User: The target is thiol-disulfide oxidoreductase ResA from Planctomycetes bacterium Poly30.

Target sequence: MLPAAGRTVLVDTRGKSHDINATLASGKQVAFVFWQPWCTSCKAEAPVASQAATRFSSELEVIGVVSGPEGSVDEDAMKEALFSWGMTYPSIRDTSMELTNGLGIEGAPTIVIVNPDGSIAYNAHVAPEEWGHRTTQ

Starting minibinder: SRLRDLALAAAGRHHARAEITARRLADGGLRVEVRVRIYPGDADDPDEEPEERTQTFTEPNLEYALGRLFLWIMRQIQEVVNQ

The two are predicted to dock like this:
């Protein structure tokens, strides 16, 4: 189940708010894409997640997550990645690591997809073969 | 190595020290042993004993090892600082 740290308004790196509860209540899935600026495999996943965010915008919201306490991430490297990797979706800094830890994230990349009811639909290092709603689990 | 550089940079940003060893396995994977020493209080207190945390893990490639190493170090620092 999505932890309390993800059942809230998340503020992205540009200061824009994303109300996760409202998104889930609207019937959309939320995909959390965990990445780091030094992570080459994360860079390779970014265009895939971006295409999914565009193609499935009526049923899916994609949010990047950069884990780590204040100061743990090279700010210039992160801004460069946000600018050059082609991510069409926003990213948040999980400085408290409450979302990262609540979802049990052990490494990057990791993609976690949350159903509207808060259950976990997907959790793996690579993008799923099929995005969007799944009718059964 | 990239593993050592990542560990030293991450730990150094948080008044922590990391030591790692890694060896390549026959299947091309990596076995990593990491030790981190974390100073949870005021960094200017010379009498404060660090907390030590260790982990050994195996990953199939360098990229997954880097990701796991980074998040593990950050998690240990956060847990000690938040005590």
């Amino acid at each position: 189940m999505l932890p309390a740290a993800g059942r809230t308004v998340l503020v992205d790196t540009r200061g824009k708010s994303h109300d996760i509860n409202a998104t889930l209540a609207s019937g959309k899935q939320v995909a959390f894409v965990f990445w780091q600026p030094w992570c080459t495999s994360c860079k390779a996943e970014a265009p895939v997640a971006s295409q999914a965010a565009t193609r499935f915008s009526s049923e899916l919201e994609v949010i990047g997550v950069v884990s780590g306490p204040e100061g743990s991430v090279d700010e210039d490297a992160m801004k460069e990645a946000l600018f050059s990797w082609g991510m069409t979706y926003p990213s948040i800094r999980d400085t408290s690591m409450e979302l990262t830890n609540g979802l049990g994230i052990e490494g990057a990349p990791t993609i976690v997809i949350v159903n509207p009811d808060g259950s976990i639909a997907y959790n793996a290092h690579v993008a799923p073969e099929e995005w969007g709603h799944r009718t059964t689990q | 190595s990239r593993l050592r550089d990542l560990a030293l940079a991450a730990a150094g940003r948080h008044h922590a020290r990391a030591e790692i060893t890694a060896r390549r396995l026959a299947d091309g994977g990596l076995r990593v042993e990491v030790r981190v020493r974390i100073y949870p209080g005021d960094a200017d207190d010379p009498d404060e004993e660090p907390e030590e945390r260790t982990q050994t893990f195996t990953e199939p490639n360098l990229e997954y090892a880097l990701g796991r190493l980074f998040l593990w170090i950050m998690r240990q620092i956060q847990e000690v600082v938040n005590q």

Reply: Every structure and binding effect discussed here is a computational prediction rather than a measurement.

User: In the binder's second helix, Tyr64 rests against the target's Pro109 and His125, Leu71 lies on Ile105, Glu106 and Gly107, and Val81 makes no steady contact. What does Y64L/L71I/V81E do to affinity?

Reply: It raises predicted affinity greatly, and this design becomes the reference. Leu64 keeps the target's His125, Ile71 keeps Glu106 and Gly107, and Glu81 grazes Pro69. The new side chains may fit better, but this design cannot separate their contributions.

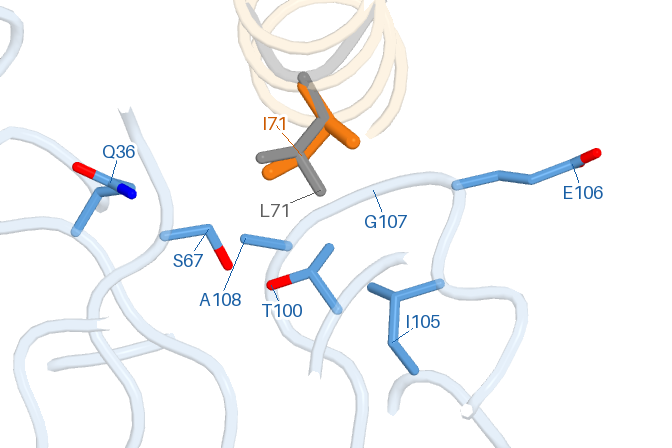
L71I near the target's Ile105, Glu106 and Gly107, with the old side chain gray, the new one orange and target residues blue. Throughout, dashed lines are the polar contacts of just the one model drawn; the text goes by what most predictions agree on, which may be fewer bonds.

User: The binder's Leu62, in the same helix, has no lasting contact with the target. Does L62E compromise recognition?

Reply: No, predicted recognition is essentially unaffected, and the reference stays. Glu62 finds no partner on the target either, which probably explains why the charge is tolerated.

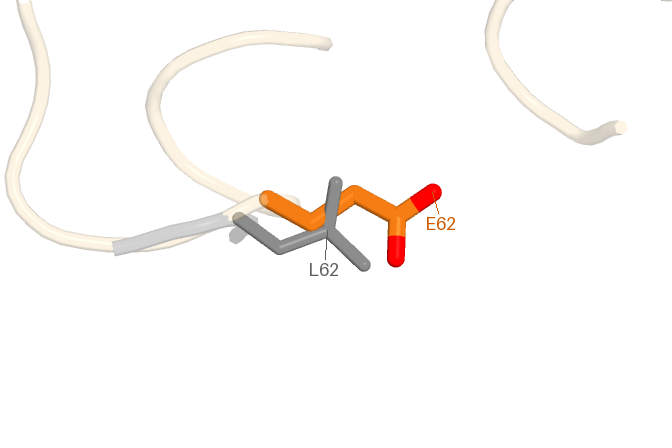
L62E, with no target residue close enough to draw.

User: Leu8, in the binder's first helix, also sits clear of the target. Does the binder bind better with L8E?

Reply: Yes, it is predicted to bind better, and this becomes the reference. Glu8 makes no steady contact, but the binder's Arg68 gains a salt bridge to the target's Glu106. The benefit seems indirect, and the contacts don't show how it arises.

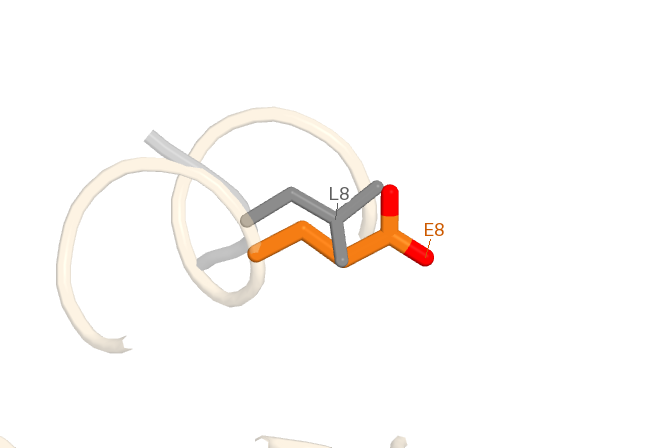
L8E, with no target residue within drawing range.

User: The binder's Leu64 leans on the target's His125. What does L64V do to affinity?

Reply: It lowers computed affinity sharply, so Leu64 stays. Val64 loses touch with the target, and the binder's Gln78 no longer packs against the target's Ser96. Valine is probably too short to reach His125, and its beta-branching is less suited to a helix.

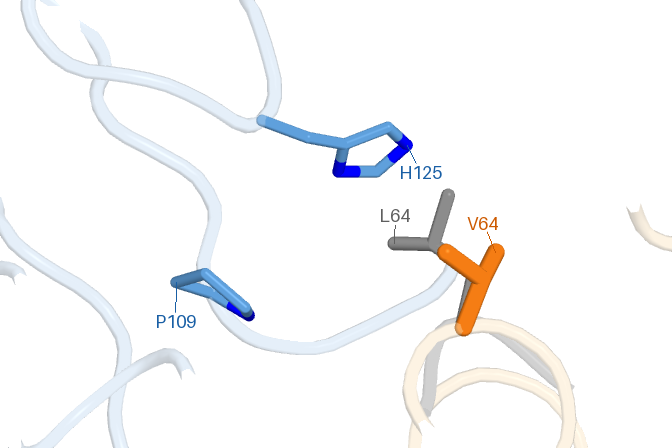
L64V beside the target's Pro109 and His125.

User: Ile77, in the binder's second helix, only brushes the target's Pro69. Does I77A compromise recognition?

Reply: Yes, recognition is compromised in the prediction, and the edit is dropped. Ala77 falls short of the target, and the binder's Gln78 again loses its packing on Ser96. Isoleucine's bulk may support this end of the interface despite its light contact.

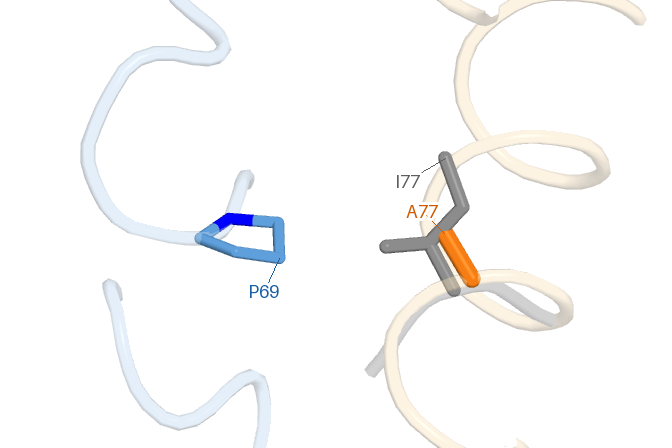
I77A next to the target's Pro69.

User: The binder's first-helix Arg13 hydrogen-bonds to the target's Gly71 backbone and lies against Ser72, while Ile77 and Glu81 skim Pro69. Is binding better with R13F/I77K/E81R?

Reply: No, predicted binding is worse, and the reference stands. Lys77 packs against the target's Pro69 and Arg81 bonds to the Glu70 backbone, but Phe13 makes no steady contact, and the binder's His14 leaves Pro69 and Ser72. Phenylalanine cannot supply arginine's hydrogen bond, a plausible cost, though no edit is isolated.

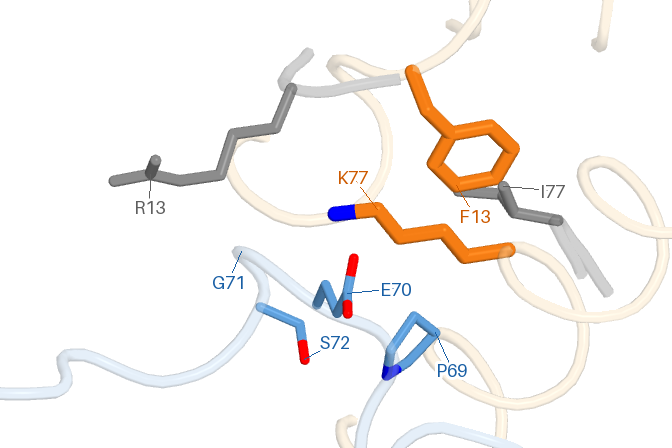
R13F and I77K near the target's Pro69, Glu70, Gly71 and Ser72, with the old binder laid onto the new pose.

User: The binder's Leu64 meets the target's His125, Gly67 lightly touches Trp38 and Glu106 through Ala108, and Ile71 sits on Glu106 and Gly107. What does L64S/G67V/I71Y do to affinity?

Reply: Modelled affinity falls steeply, and none of these edits is kept. Ser64 loses the target, Val67 presses on Trp38, Gly107 and Ala108, and Tyr71 spreads across nearby residues and hydrogen-bonds to Gln36. The binder's Arg68 loses its salt bridge, and Arg13 and His14 stop packing on the target's Ser72. Added bulk may shift the binder, although shortening residue 64 could also account for the loss.

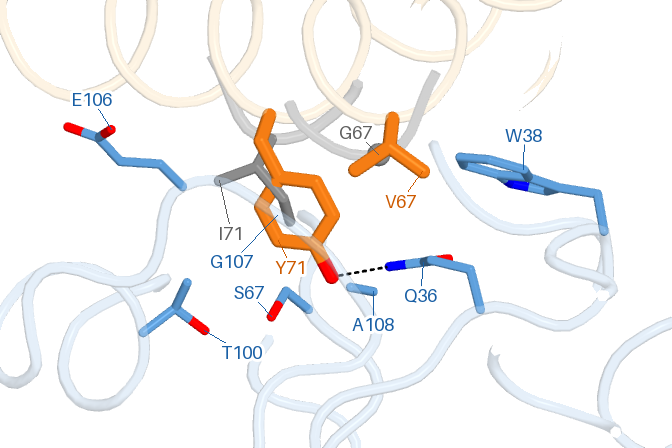
I71Y and G67V among the target's Gln36, Trp38, Glu106, Gly107 and Ala108.

User: Arg75, in the binder's second helix, hydrogen-bonds to the target's Asn101 and the Ile105 backbone. Does R75M compromise recognition?

Reply: No, computed recognition is about the same, and Arg75 remains. Met75 gives up the hydrogen bonds but packs against the target's Met97 and Asn101. Its long, flexible side chain may make up the difference through nonpolar contact.

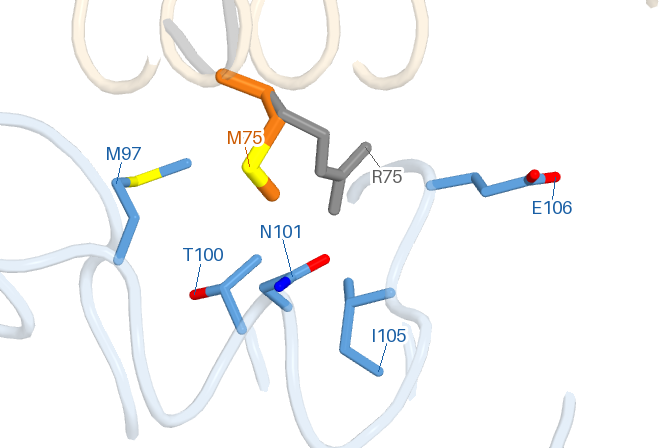
R75M near the target's Met97, Asn101 and Ile105.

User: The binder's Gly67 just grazes the target's Trp38 and the loop from Glu106 to Ala108. Does G67S alone give better binding?

Reply: No, binding is predicted to be far worse, so glycine stays. Ser67 packs on the target's Trp38, Gly107 and Ala108 and bonds to the Ala108 backbone, but the binder's Met74 loses Gly68 and Ser72 on the target. Even a small side chain probably props the helix away, which would also fit the design containing Val67.

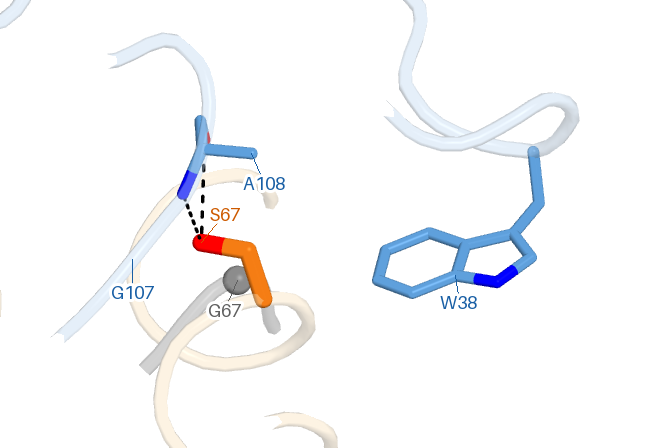
G67S facing the target's Trp38, Gly107 and Ala108.

User: The binder's Leu64 touches the target's His125, and Met74 nestles among Gly68, Pro69, Ser72 and Met97. The binder's Gln78 contacts Ser96 and Met97, bonding to the Ser96 backbone. What does L64I/M74K/Q78L do to affinity?

Reply: It lowers predicted affinity greatly, leaving the reference in place. Ile64 still reaches His125, and Lys74 keeps methionine's neighbors while hydrogen-bonding to the target's Ser72 and Ser67 backbone. Leu78 retains only Met97, and the binder's Arg13 and His14 lose their packing on Ser72. Burying a charge, losing glutamine's bond and adding beta-branching could each contribute.

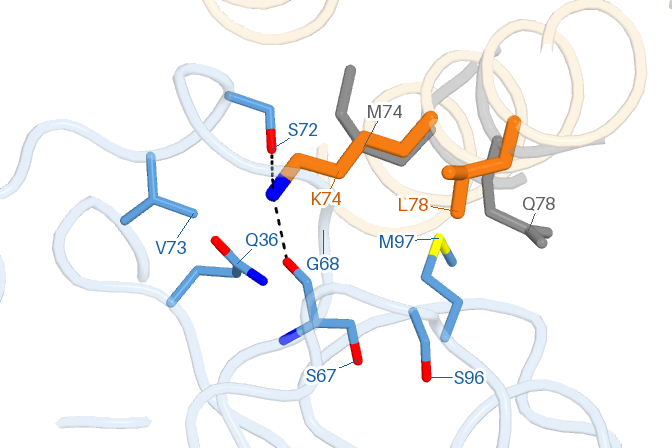
M74K and Q78L near the target's Ser67, Gly68, Ser72, Ser96 and Met97.

User: The binder's Glu81 makes only glancing contact with the target's Pro69. Does E81M compromise recognition?

Reply: No, modelled recognition holds steady, and the reference keeps Glu81. Met81 has no stable contact, suggesting that neither the charge nor that light touch contributes much.

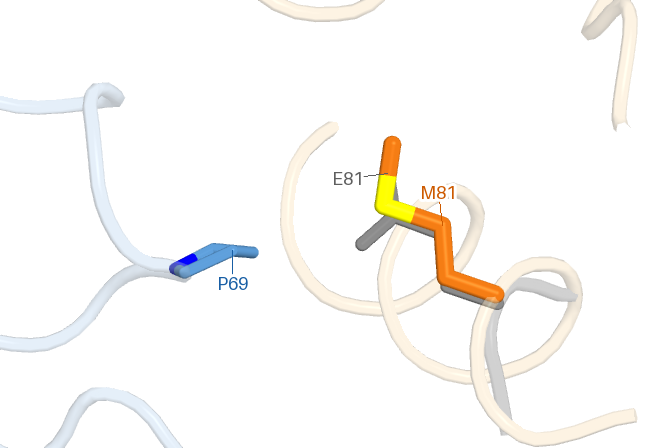
E81M near the target's Pro69.

User: The binder's Leu64, against the target's His125, was originally tyrosine. Does the binder bind better with L64Y?

Reply: No, about the same in the prediction, so Leu64 is retained. Tyr64 also packs against His125. Both residues reach it without beta-branching, which may be what this position needs. Y64L alone therefore seems unlikely to explain the first design's gain.

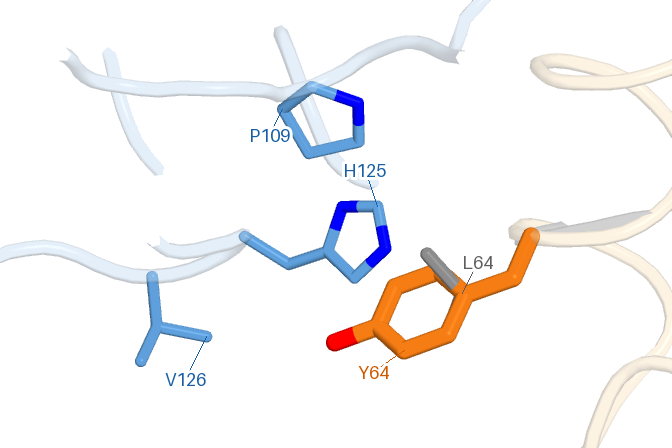
L64Y beside the target's Pro109, His125 and Val126.

User: The binder's Ile71 lies on the target's Glu106 and Gly107, Met74 sits among Gly68, Pro69, Ser72 and Met97, and Glu81 brushes Pro69. What does I71R/M74F/E81L do to affinity?

Reply: It lowers expected affinity drastically, and the reference is unchanged. The complex cannot be modelled with confidence, so the new contacts are unknown. Since position 81 tolerates methionine, the likelier causes are a long, charged arginine at 71 or a rigid ring at 74.

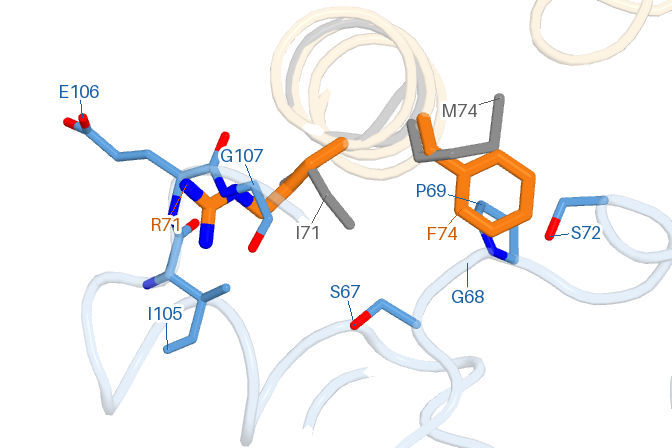
M74F and I71R near the target's Gly68, Pro69, Ser72, Glu106 and Gly107, with the variant laid onto the earlier design's pose.

User: L64Y/I71L/E81V restores starting residues where the binder now meets the target's His125, Glu106 and Gly107, and grazes Pro69. Does it compromise recognition?

Reply: Yes, predicted recognition suffers, so the reversal is not kept. Tyr64 adds the target's Pro109 and Leu71 adds Ile105, while Val81 has no steady contact. Because L64Y and E81M are each neutral, isoleucine's shape at 71 is the likeliest advantage, although that edit is not tested alone.

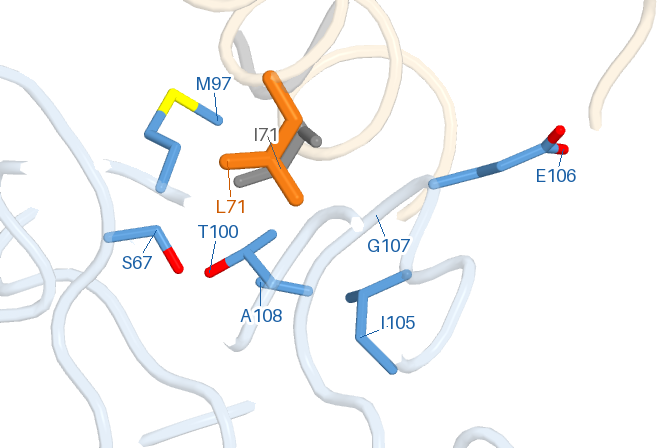
I71L near the target's Ile105, Glu106 and Gly107.

User: Phe70, in the binder's second helix, stacks against the target's Gln36 and Trp38. Is binding better with F70Y?

Reply: Yes, computed binding is better, and this design becomes the reference. Tyr70 keeps that packing and hydrogen-bonds to the target's Ser72 backbone, while the binder's Arg13 gains a bond to the Val73 backbone. The hydroxyl probably helps secure this loop without disturbing the ring's fit.

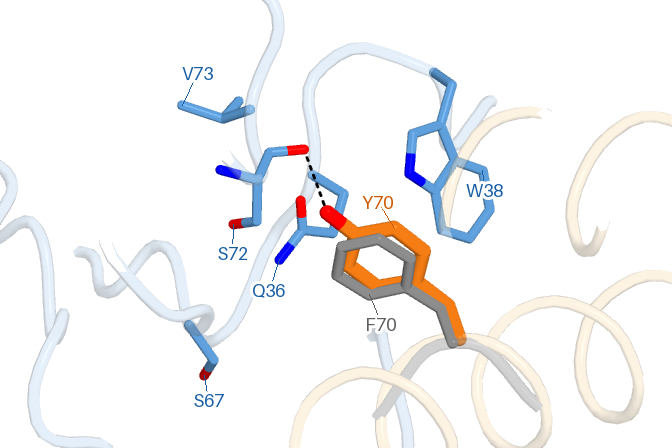
F70Y among the target's Gln36, Trp38, Ser72 and Val73.

User: Glu63, in the same binder helix, lightly touches the target's Thr40, Ser41 and Ala108. What does E63Q do to affinity?

Reply: Nothing meaningful; predicted affinity holds steady, and Glu63 stays. Gln63 makes the same faint contacts, so the charge appears unimportant here.

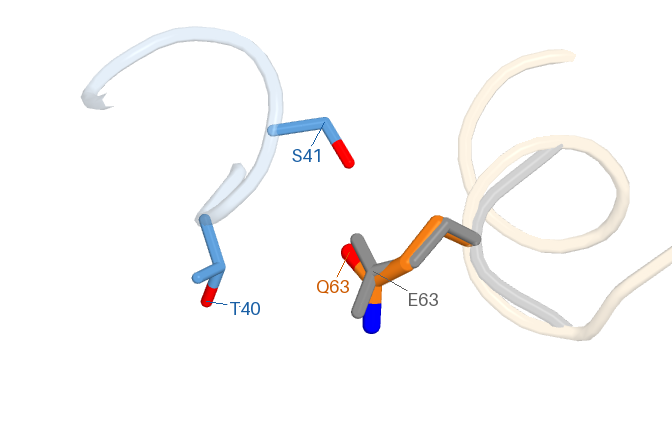
E63Q beside the target's Thr40 and Ser41.

User: Which design is best overall?

Reply: The one carrying L8E/Y64L/F70Y/L71I/V81E, which has a confidently modelled interface and is predicted to bind far better than the start.

Final sequence: SRLRDLAEAAAGRHHARAEITARRLADGGLRVEVRVRIYPGDADDPDEEPEERTQTFTEPNLELALGRLYIWIMRQIQEVENQ

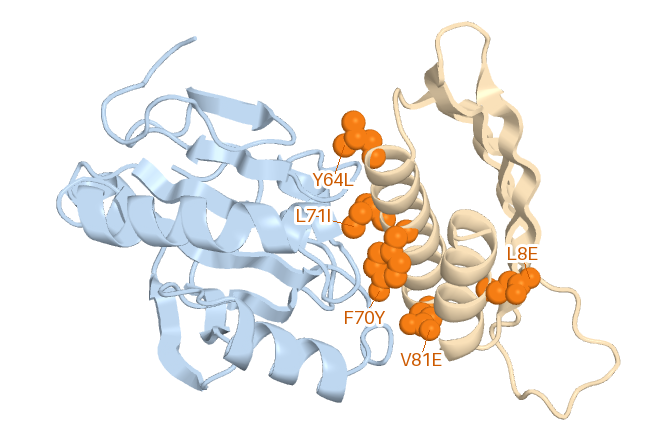
The final complex, with the target pale blue, the binder pale orange and side chains that differ from the start as orange spheres.

User: What does this target want from a binder?

Reply: The predictions favor a closely seated second helix: glycine at 67 facing the target's Trp38, tyrosine at 70 linking Gln36 and Trp38 to the Ser72 backbone, and leucine or tyrosine at 64 reaching His125. They favor isoleucine over alanine at 77, and glutamate over leucine at 8, apparently for indirect reasons.

Combined edits suggest keeping the binder's Ile71 against the target's Glu106 and Gly107, flexible Met74 between Pro69 and Met97, Gln78 bonded to Ser96, and Arg13 bonded to the backbone from Gly71 to Val73. Binder positions 62, 63, 75 and 81 each tolerate an alternative.

The predictions argue against a side chain at 67, a short residue at 64 and, less certainly, charge or rings at 71 and 74. New contacts at one position appear to offer little when they unseat the rest of the interface.